Engineer: What surface of the target does this antibody Fv cover?

Analyst: A mostly helical face of a bacterial barstar (barnase inhibitor) domain-containing protein, along with adjoining loops. The structures and the effects on binding are all computed rather than measured.

Engineer: The target sequence is MKRKEITINGDNFNDADGFRNEINRVLTIGEGSTWMTWYNLDAFNDFLHGGFGVHEYGEPIKLIWENANKSKNVLGHKAATSYYENILKRCHPKNRTKLNELLENAKQEKGDTLFDIIIHIIKEHEDIELLLR

The starting Fv is VH: EVQLVQSGAEVKKPGESLKISCKGSGYLSVLLQIGWVRQMPGKGLEWMGLISFGDSDAEYSPSFQGQVTISADKSITTAYLQWSSLKASDTAMYYCARYPEYYGGVLLSWGQGTLVTVSS VL: DIVMTQTPLSSPVTLGQPASISCRSSQSLVDSDGYTQLSWLQQRPGQPPRLLIYEASNRASGVPDRFSGSGAGTDFTLKISRVEAEDVGVYYCMQTLEYPYTFGGGTKVEIK

The predicted pose of the binder on its target:
């Protein structure tokens, strides 16, 4: 059976806020979850499961990422730094030490970029075929 | 669908040991926190404690301190609840629940439960 | 330990009518950042609990808008504006302000 194809267009965004808007555009009908207003990847993971008007919950999809090389650059370590700083504001206290370690690595341009984190989340979904172009 | 998969039901005798598991998925495991909740037959919910995968540190409710061990194996994204010597009063449904990485203290999703029956 | 007291213990409701569940904590649930550490859970018969409301008034993802939470400090309310058959179950409030986290005793909602 052919999977439904959903395209993330790297030409549509130049930063993490733009990425959030692109995901809301392609994975939901209407406005996205308020969880994404905090740059919260839990909401992104929920959208990948489906049930937000574009694909059904658990429906296998093919996710095509156009111009992924641009996205890799714009969702780099600076974007990861902003992500960690944001979740440190309201994370569970037991996560603070590990998050500060991740934050300091990102500030030194070490460890995962935001793009790397996003790709990891997508790849944990067995029902999603990811294609980077 | 449920992101947490628990090990299957157990029928044990008093004095036996037991280790049940809760496997998480889908996120950065270093931020994962899994809590354990007991529900005795016909009763309400009781918080037993939690494990933080980031520092491998467990917190226990005083009612369960010294009665169970909560642990994790980061390499397979799995939390454990363990008894060294079961009692008949340990007969209950045991749930694991995941805290969201962003809103600490909130149990976002729940495992399907593991029924533990302890009888002679 | 923070004691959570729920009322009523049982709430039989005519289908399509509202239901209201009360939860009282023995101390304020507002944390040092100003957030209220109070959640509402639903447990349908034979199922695990499910998050409905967090931070006293925010609906979790996928929760219908007929569910609403309100309250501050020590007194909290969960309302179901129009009870449907699928709403049958036990509802729990839970505080996550300080260890040990504690639940209310539960409120059974049933169709009469």
């Amino acid at each position: 059976m052919k999977r439904k194809e959903i395209t993330i267009n790297g030409d549509n965004f130049n930063d993490a806020d733009g990425f959030r808007n692109e995901i809301n555009r392609v994975l939901t009908i209407g406005e996205g979850s308020t969880w994404m207003t905090w740059y919260n990847l839990d909401a992104f993971n929920d959208f990948l499961h489906g049930g937000f008007g574009v694909h059904e919950y658990g429906e296998p999809i093919k996710l095509i990422w156009e111009n992924a090389n641009k996205s890799k650059n714009v969702l780099g370590h600076k974007a990861a730094t902003s992500y960690y700083e944001n979740i440190l504001k309201r994370c569970h206290p037991k996560n603070r030490t590990k998050l500060n370690e991740l934050l300091e690595n990102a500030k030194q341009e070490k460890g995962d970029t935001l793009f790397d984190i996003i790709i990891h989340i997508i790849k944990e979904h067995e029902d999603i075929e990811l294609l980077l172009r | 669908e449920v992101q947490l998969v628990q090990s299957g039901a157990e029928v044990k005798k008093p004095g036996e040991s037991l280790k049940i598991s809760c496997k998480g998925s889908g996120y950065l495991s270093v931020l994962l926190q899994i809590g354990w909740v007991r529900q005795m037959p016909g009763k309400g919910l009781e918080w037993m404690g939690l494990i933080s995968f980031g520092d491998s540190d467990a917190e226990y409710s005083p009612s369960f301190q010294g009665q169970v061990t909560i642990s994790a194996d980061k390499s397979i994204t799995t939390a454990y609840l363990q008894w060294s010597s079961l009692k008949a009063s340990d007969t209950a449904m045991y749930y694991c629940a995941r805290y969201p990485e962003y809103y600490g203290g909130v149990l976002l999703s729940w495992g399907q439960g593991t029924l533990v029956t302890v009888s002679s | 330990d923070i004691v959570m007291t729920q009322t009523p213990l049982s709430s039989p409701v005519t289908l399509g009518q509202p239901a209201s569940i009360s939860c009282r904590s023995s101390q304020s649930l507002v944390d040092s950042d100003g957030y209220t550490q109070l959640s509402w859970l639903q447990q349908r018969p034979g199922q695990p609990p499910r998050l409905l409301i967090y931070e006293a008034s925010n609906r979790a993802s996928g929760v219908p808008d007929r569910f609403s939470g309100s309250g501050a400090g020590t007194d909290f309310t969960l309302k179901i504006s129009r009870v449907e058959a699928e709403d049958v179950g036990v509802y729990y409030c839970m505080q996550t302000l300080e260890y040990p986290y504690t639940f209310g005793g539960g409120t059974k909602v049933e169709i009469k």

Binder residues carry H: or L: for the heavy or light chain, and target residues have no prefix. Numbering is sequential along each chain. What does H:Leu50→Val do?

Analyst: The start has no reliably modelled pose, so this CDR-H2 leucine has no assignable contacts. Predicted binding is about the same, and the start remains the current lead. The smaller valine finds no lasting partner on the target.

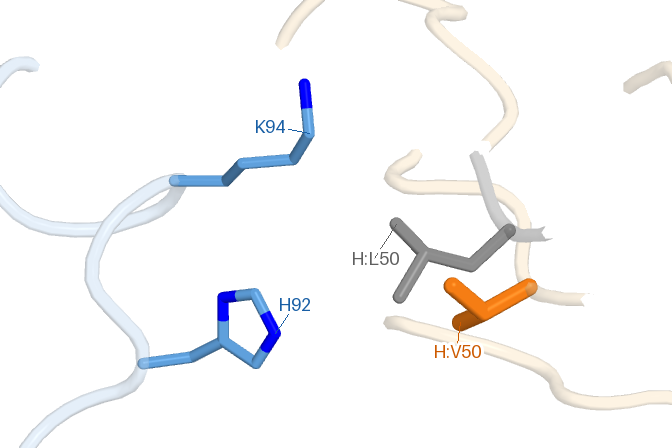
H:Leu50→Val, with the old side chain gray, the new one orange, and target residues His92 and Lys94 blue. Only one of the repeated predictions is pictured each time, with dashes for its possible hydrogen bonds; only those that persist from model to model count as bonds in the text.

Engineer: And L:Tyr54→Asn?

Analyst: This framework tyrosine also lacks defined contacts. Computed binding hardly moves, and with asparagine the Fv's placement stays uncertain.

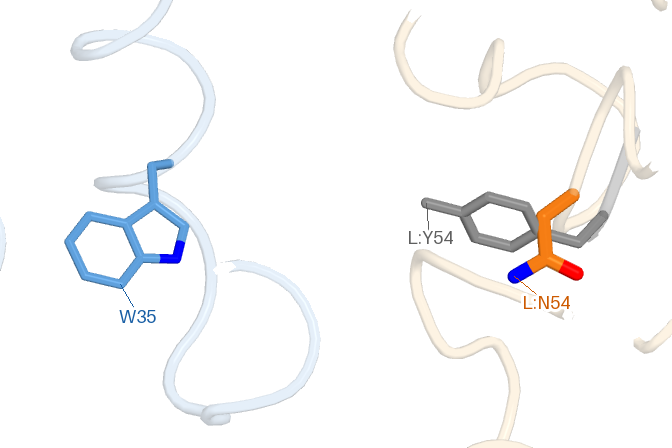
L:Tyr54→Asn with target Trp35.

Engineer: What about H:Leu28→Asp + L:Tyr101→Thr?

Analyst: These sit in CDR-H1 and CDR-L3, their partners unknown. Predicted affinity is essentially unchanged, and no dependable interface emerges.

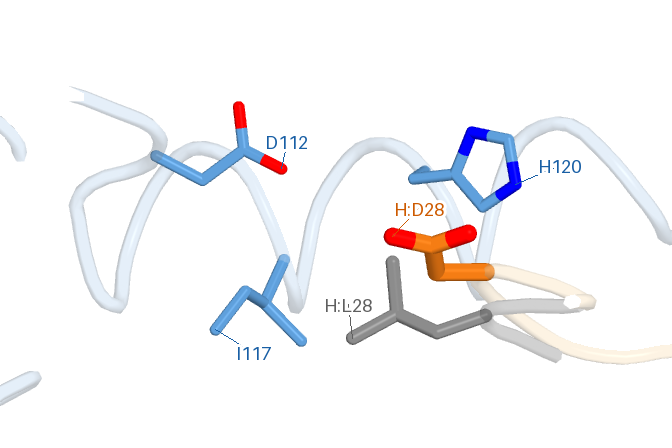
H:Leu28→Asp with target Asp112, Ile117 and His120.

Engineer: How does H:Gln33→Ile + H:Ser52→Leu + H:Glu101→Pro + H:Leu107→Arg fare?

Analyst: They span all three heavy-chain CDRs, again without known contacts. Computed binding stays level, so the start is still the current lead. The pose remains too uncertain to interpret any one substitution.

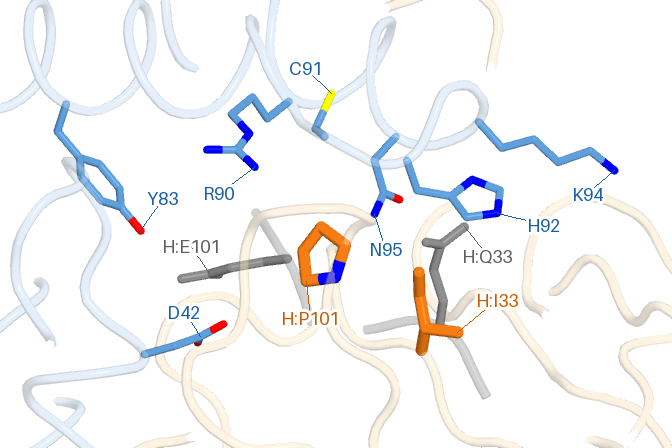
H:Glu101→Pro + H:Gln33→Ile with target residues including Asp42, His92 and Asn95.

Engineer: And H:Glu101→Pro + H:Gly104→Arg?

Analyst: Neither CDR-H3 residue has an established partner beforehand. Predicted binding is far stronger, making this variant the current lead. In a now well-defined pose, H:Pro101 grazes Asp42, Tyr83, Ile87, Cys91 and Asn95. H:Arg104 lies against His92 and Pro93, and its backbone hydrogen-bonds to that of Arg90.

Removing a negative charge near Asp42 may relieve repulsion. However, the previous variant has the same proline without benefit, so context seems to matter, and neither substitution earns sole credit.

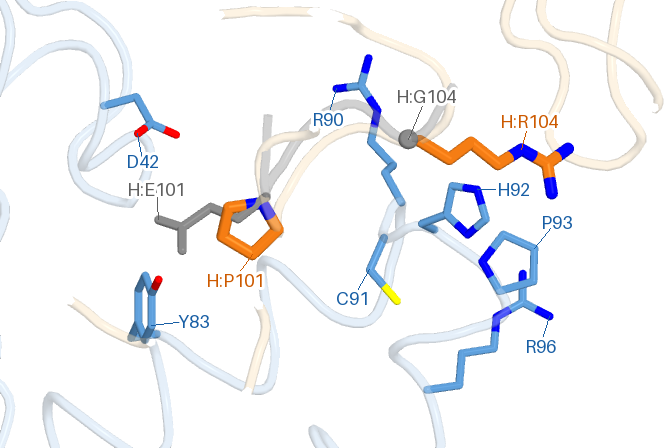
H:Glu101→Pro + H:Gly104→Arg with target residues including Asp42, Arg90, His92 and Pro93.

Engineer: From there, what does H:Gly26→Lys + H:Leu50→Asp + H:Ser52→Trp + H:Arg98→Lys do?

Analyst: H:Gly26 in CDR-H1 brushes His120 and Glu124, H:Leu50 and H:Ser52 rest against Lys94, and H:Arg98 in CDR-H3 forms a salt bridge with Asp42. Predicted affinity decreases sharply.

H:Lys26 makes a backbone hydrogen bond to Glu124, H:Trp52 still meets Lys94, and H:Lys98 keeps the bridge. But H:Asp50 loses Lys94, and the hydrogen bonds from H:Leu31 to Asn95 and H:Gln33 to His92 disappear. Tryptophan's bulk or a poorly solvated aspartate could be displacing the loops.

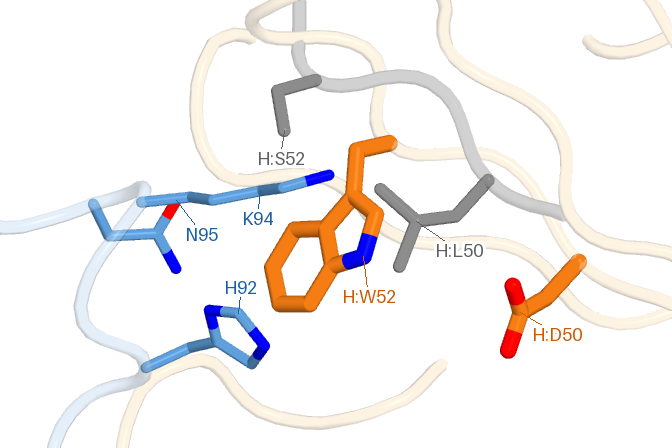
H:Ser52→Trp + H:Leu50→Asp with target His92, Lys94 and Asn95.

Engineer: What about H:Gln33→Ile alone?

Analyst: This CDR-H1 glutamine touches and hydrogen-bonds to both His92 and Asn95. The substitution is expected to enhance affinity and joins the current lead. Isoleucine keeps both contacts without the bonds, while H:Tyr99 settles against His92 and L:Tyr99 loses its bond to that histidine. Nonpolar packing may be worth more here than hydrogen bonds that must repay the cost of shedding water.

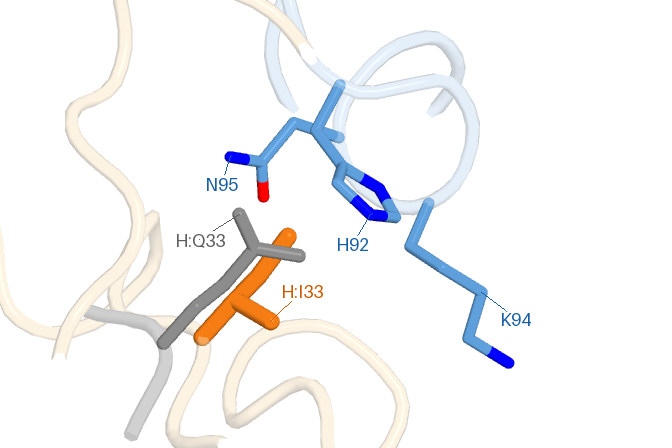
H:Gln33→Ile with target His92, Lys94 and Asn95.

Engineer: And H:Ser52→Phe?

Analyst: The serine sits against Lys94. Computed binding goes down. The ring reaches both His92 and Lys94, and L:Tyr99 regains its bond, but H:Leu50 loses Lys94, H:Tyr99 loses His92, and H:Glu1 loses a backbone bond to Asp46. A large side chain here probably crowds its neighbours.

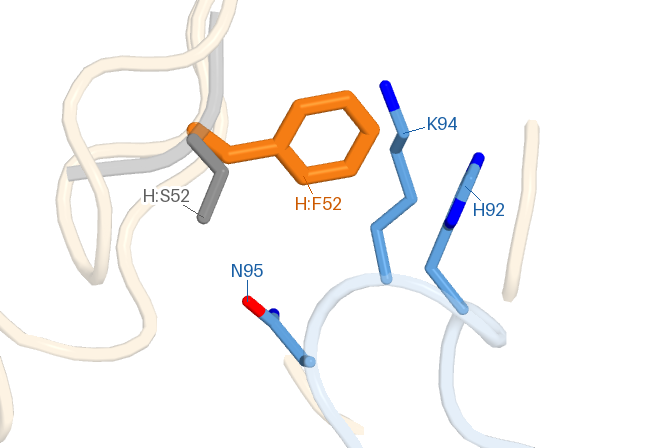
H:Ser52→Phe with target His92, Lys94 and Asn95.

Engineer: What happens with H:Leu28→Ile + H:Leu50→Asp + H:Gly54→Val + H:Pro100→Asp?

Analyst: H:Leu28 nestles against Tyr83 and Ile117, and H:Leu50 against Lys94. H:Gly54 in CDR-H2 just reaches Lys98, and H:Pro100 in CDR-H3 skims Asp42. Predicted binding is much weaker.

H:Val54 gains packing against Lys98, but H:Ile28 and H:Asp50 make only glancing contacts, and H:Leu31 loses Lys98 and Leu102. H:Asp100 puts a negative charge beside Asp42. Repulsion and looser packing plausibly both contribute.

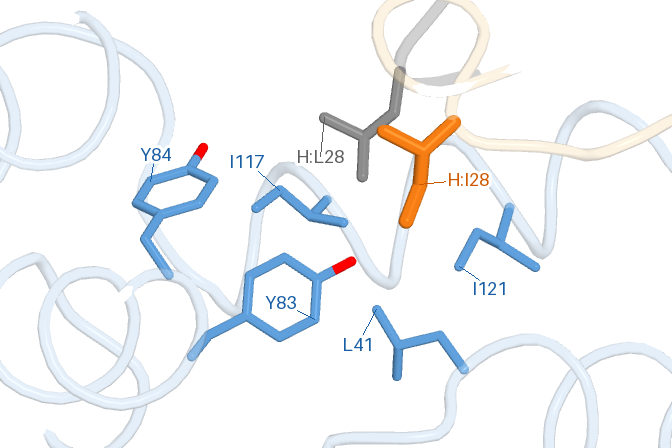
H:Leu28→Ile with target residues including Leu41, Tyr83, Ile117 and Ile121.

Engineer: And H:Leu31→Gln + L:Tyr35→Glu?

Analyst: H:Leu31 in CDR-H1 fits among Asn95, Lys98, Leu99 and Leu102, with a backbone bond to Asn95. L:Tyr35 in CDR-L1 leans on Arg90. Computed binding goes down steeply.

Glutamine keeps the bond but packs only against Leu99, while glutamate still meets Arg90. H:Leu28 also loses Tyr83. A polar amide likely suits this leucine-lined patch poorly, though its effect isn't isolated.

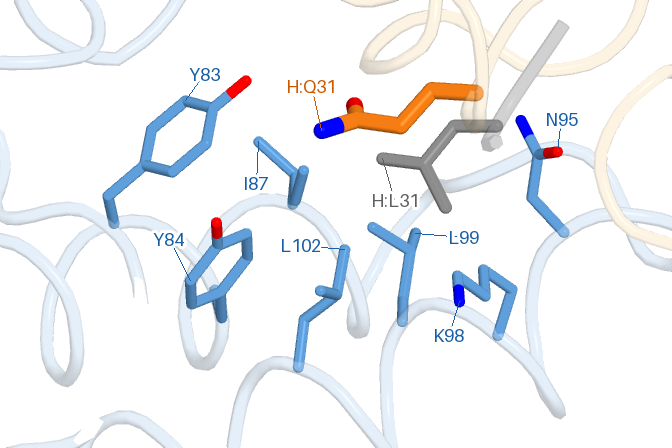
H:Leu31→Gln with target residues including Asn95, Lys98, Leu99 and Leu102.

Engineer: How about H:Gly54→His + H:Pro101→Ala + H:Arg104→Gly + L:Tyr99→Leu?

Analyst: H:Gly54 lightly contacts Lys98, H:Pro101 the surface around Asp42 and Ile87, and L:Tyr99 in CDR-L3 both His92 and Lys94. H:Arg104 covers His92 and Pro93 and bonds to Arg90. Predicted affinity increases, and all four enter the current lead.

H:His54 rests on Lys98 and hydrogen-bonds to the Lys94 backbone, while the H:Ala101 backbone bonds to Asp42. H:Gly104 retains the backbone bond with Arg90, suggesting that the binder's arginine side chain is dispensable. L:Leu99 makes no consistent contact, and H:Asp55 loses a salt bridge with Lys94. The new bonds may explain the gain, but the credit can't be divided.

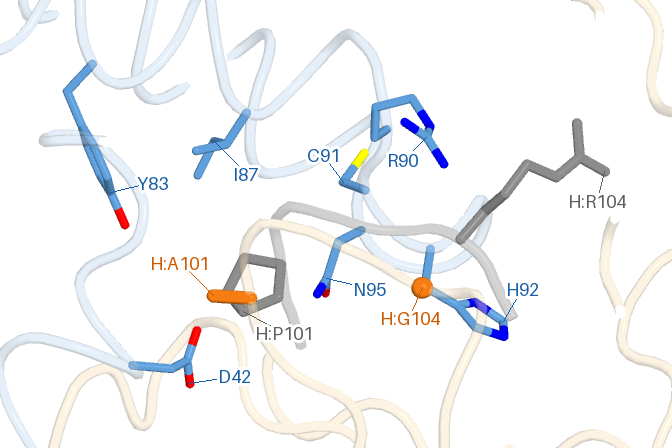
H:Arg104→Gly + H:Pro101→Ala with target residues including Asp42, Arg90 and His92.

Engineer: What does H:Ala101→Pro do by itself?

Analyst: Alanine holds that backbone bond to Asp42. Predicted binding is much the same, so the current lead keeps alanine. Proline, lacking an amide hydrogen, gives up the bond and brushes Ile87 and Cys91, while H:Tyr102 trades Tyr39 for Asp42. Alanine alone therefore seems unlikely to explain the preceding gain.

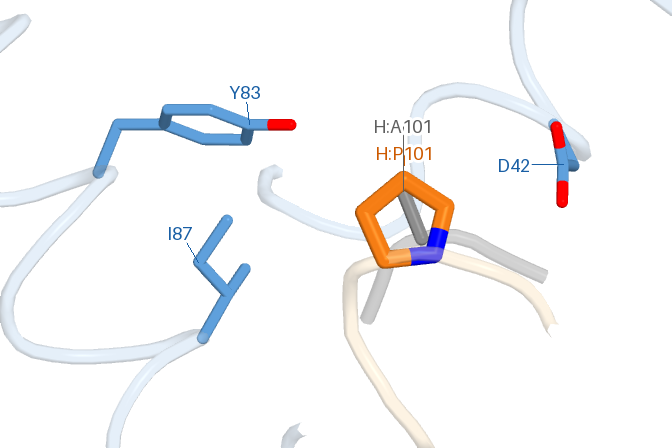
H:Ala101→Pro with target Asp42, Tyr83 and Ile87.

Engineer: And H:Ser52→Arg + H:His54→Asn + H:Tyr99→Trp + H:Tyr103→Arg?

Analyst: H:Ser52 and H:His54 engage Lys94, the latter also Lys98. In CDR-H3, H:Tyr99 meets His92 and H:Tyr103 meets Arg90. This set is expected to reduce affinity greatly. No reliable pose remains, so contacts can't explain the loss, although arginines beside Lys94 and Arg90 could well be repelled.

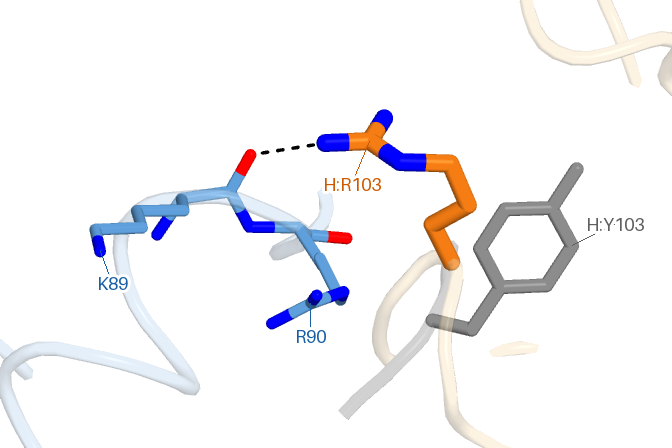
H:Tyr103→Arg with target Lys89 and Arg90.

Engineer: What about H:Ser52→Ala + H:Tyr102→Gln + H:Val106→Gly + L:Glu98→Gln?

Analyst: H:Ser52 touches Lys94, and H:Tyr102 in CDR-H3 lies across Tyr39, Asn40 and Ile87. H:Val106 and L:Glu98, in the two CDR3 loops, have no stable target partners. Predicted affinity decreases markedly.

H:Ala52 keeps Lys94 and H:Gln102 touches Tyr39, Ile87 and Arg90, but Arg90 loses both the H:Tyr103 packing and the H:Gly104 bond. Removing the ring and adding a flexible glycine may unsettle CDR-H3.

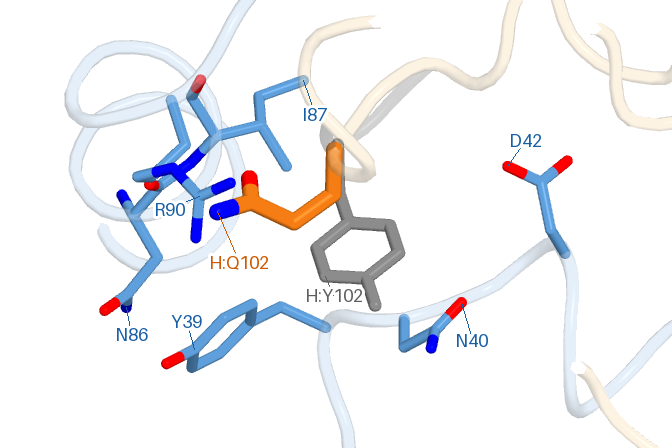
H:Tyr102→Gln with target residues including Tyr39, Asn40, Ile87 and Arg90.

Engineer: Which variant ranks highest overall?

Analyst: The one carrying H:Gln33→Ile + H:Gly54→His + H:Glu101→Ala + L:Tyr99→Leu, with predicted binding far stronger than the start's. Its sequence is VH: EVQLVQSGAEVKKPGESLKISCKGSGYLSVLLIIGWVRQMPGKGLEWMGLISFHDSDAEYSPSFQGQVTISADKSITTAYLQWSSLKASDTAMYYCARYPAYYGGVLLSWGQGTLVTVSS VL: DIVMTQTPLSSPVTLGQPASISCRSSQSLVDSDGYTQLSWLQQRPGQPPRLLIYEASNRASGVPDRFSGSGAGTDFTLKISRVEAEDVGVYYCMQTLELPYTFGGGTKVEIK

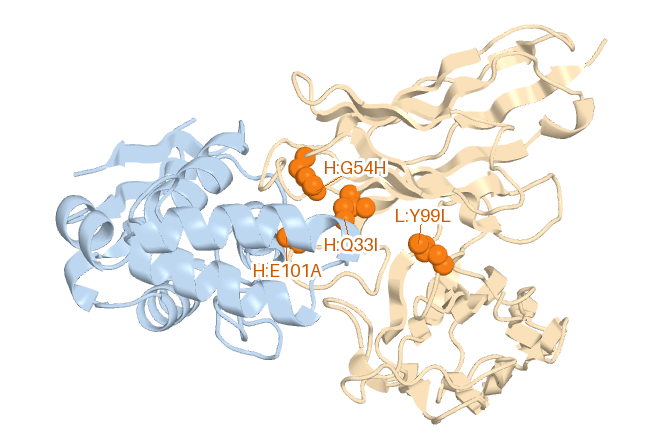
The whole complex, with the target pale blue, the binder pale orange, and side chains that differ from the start as orange spheres.

Engineer: So what does this target want from a binder?

Analyst: The predictions favor an interface led by the heavy chain. In CDR-H1 that means nonpolar side chains: H:Leu28 against Leu41 and Ile121, H:Leu31 against Asn95 and Leu99, and H:Ile33 against His92 and Asn95. Around Lys94 they favor nonpolar H:Leu50, small H:Ser52 and hydrogen-bonding H:His54, with salt bridges from H:Asp57 and H:Glu59.

CDR-H3 does best with uncharged alanine or proline at H:101 and tyrosines at H:99, H:102 and H:103. Arg90 is held by H:Tyr103, the H:Gly104 backbone, L:Tyr35 and a salt bridge from L:Glu55.

The predictions argue against bulk at H:52. Less certainly, since the evidence comes from combined substitutions, they disfavor acids at H:50 or near Asp42, positive charges facing Arg90 or Lys94, and glutamine in place of H:Leu31 or H:Tyr102.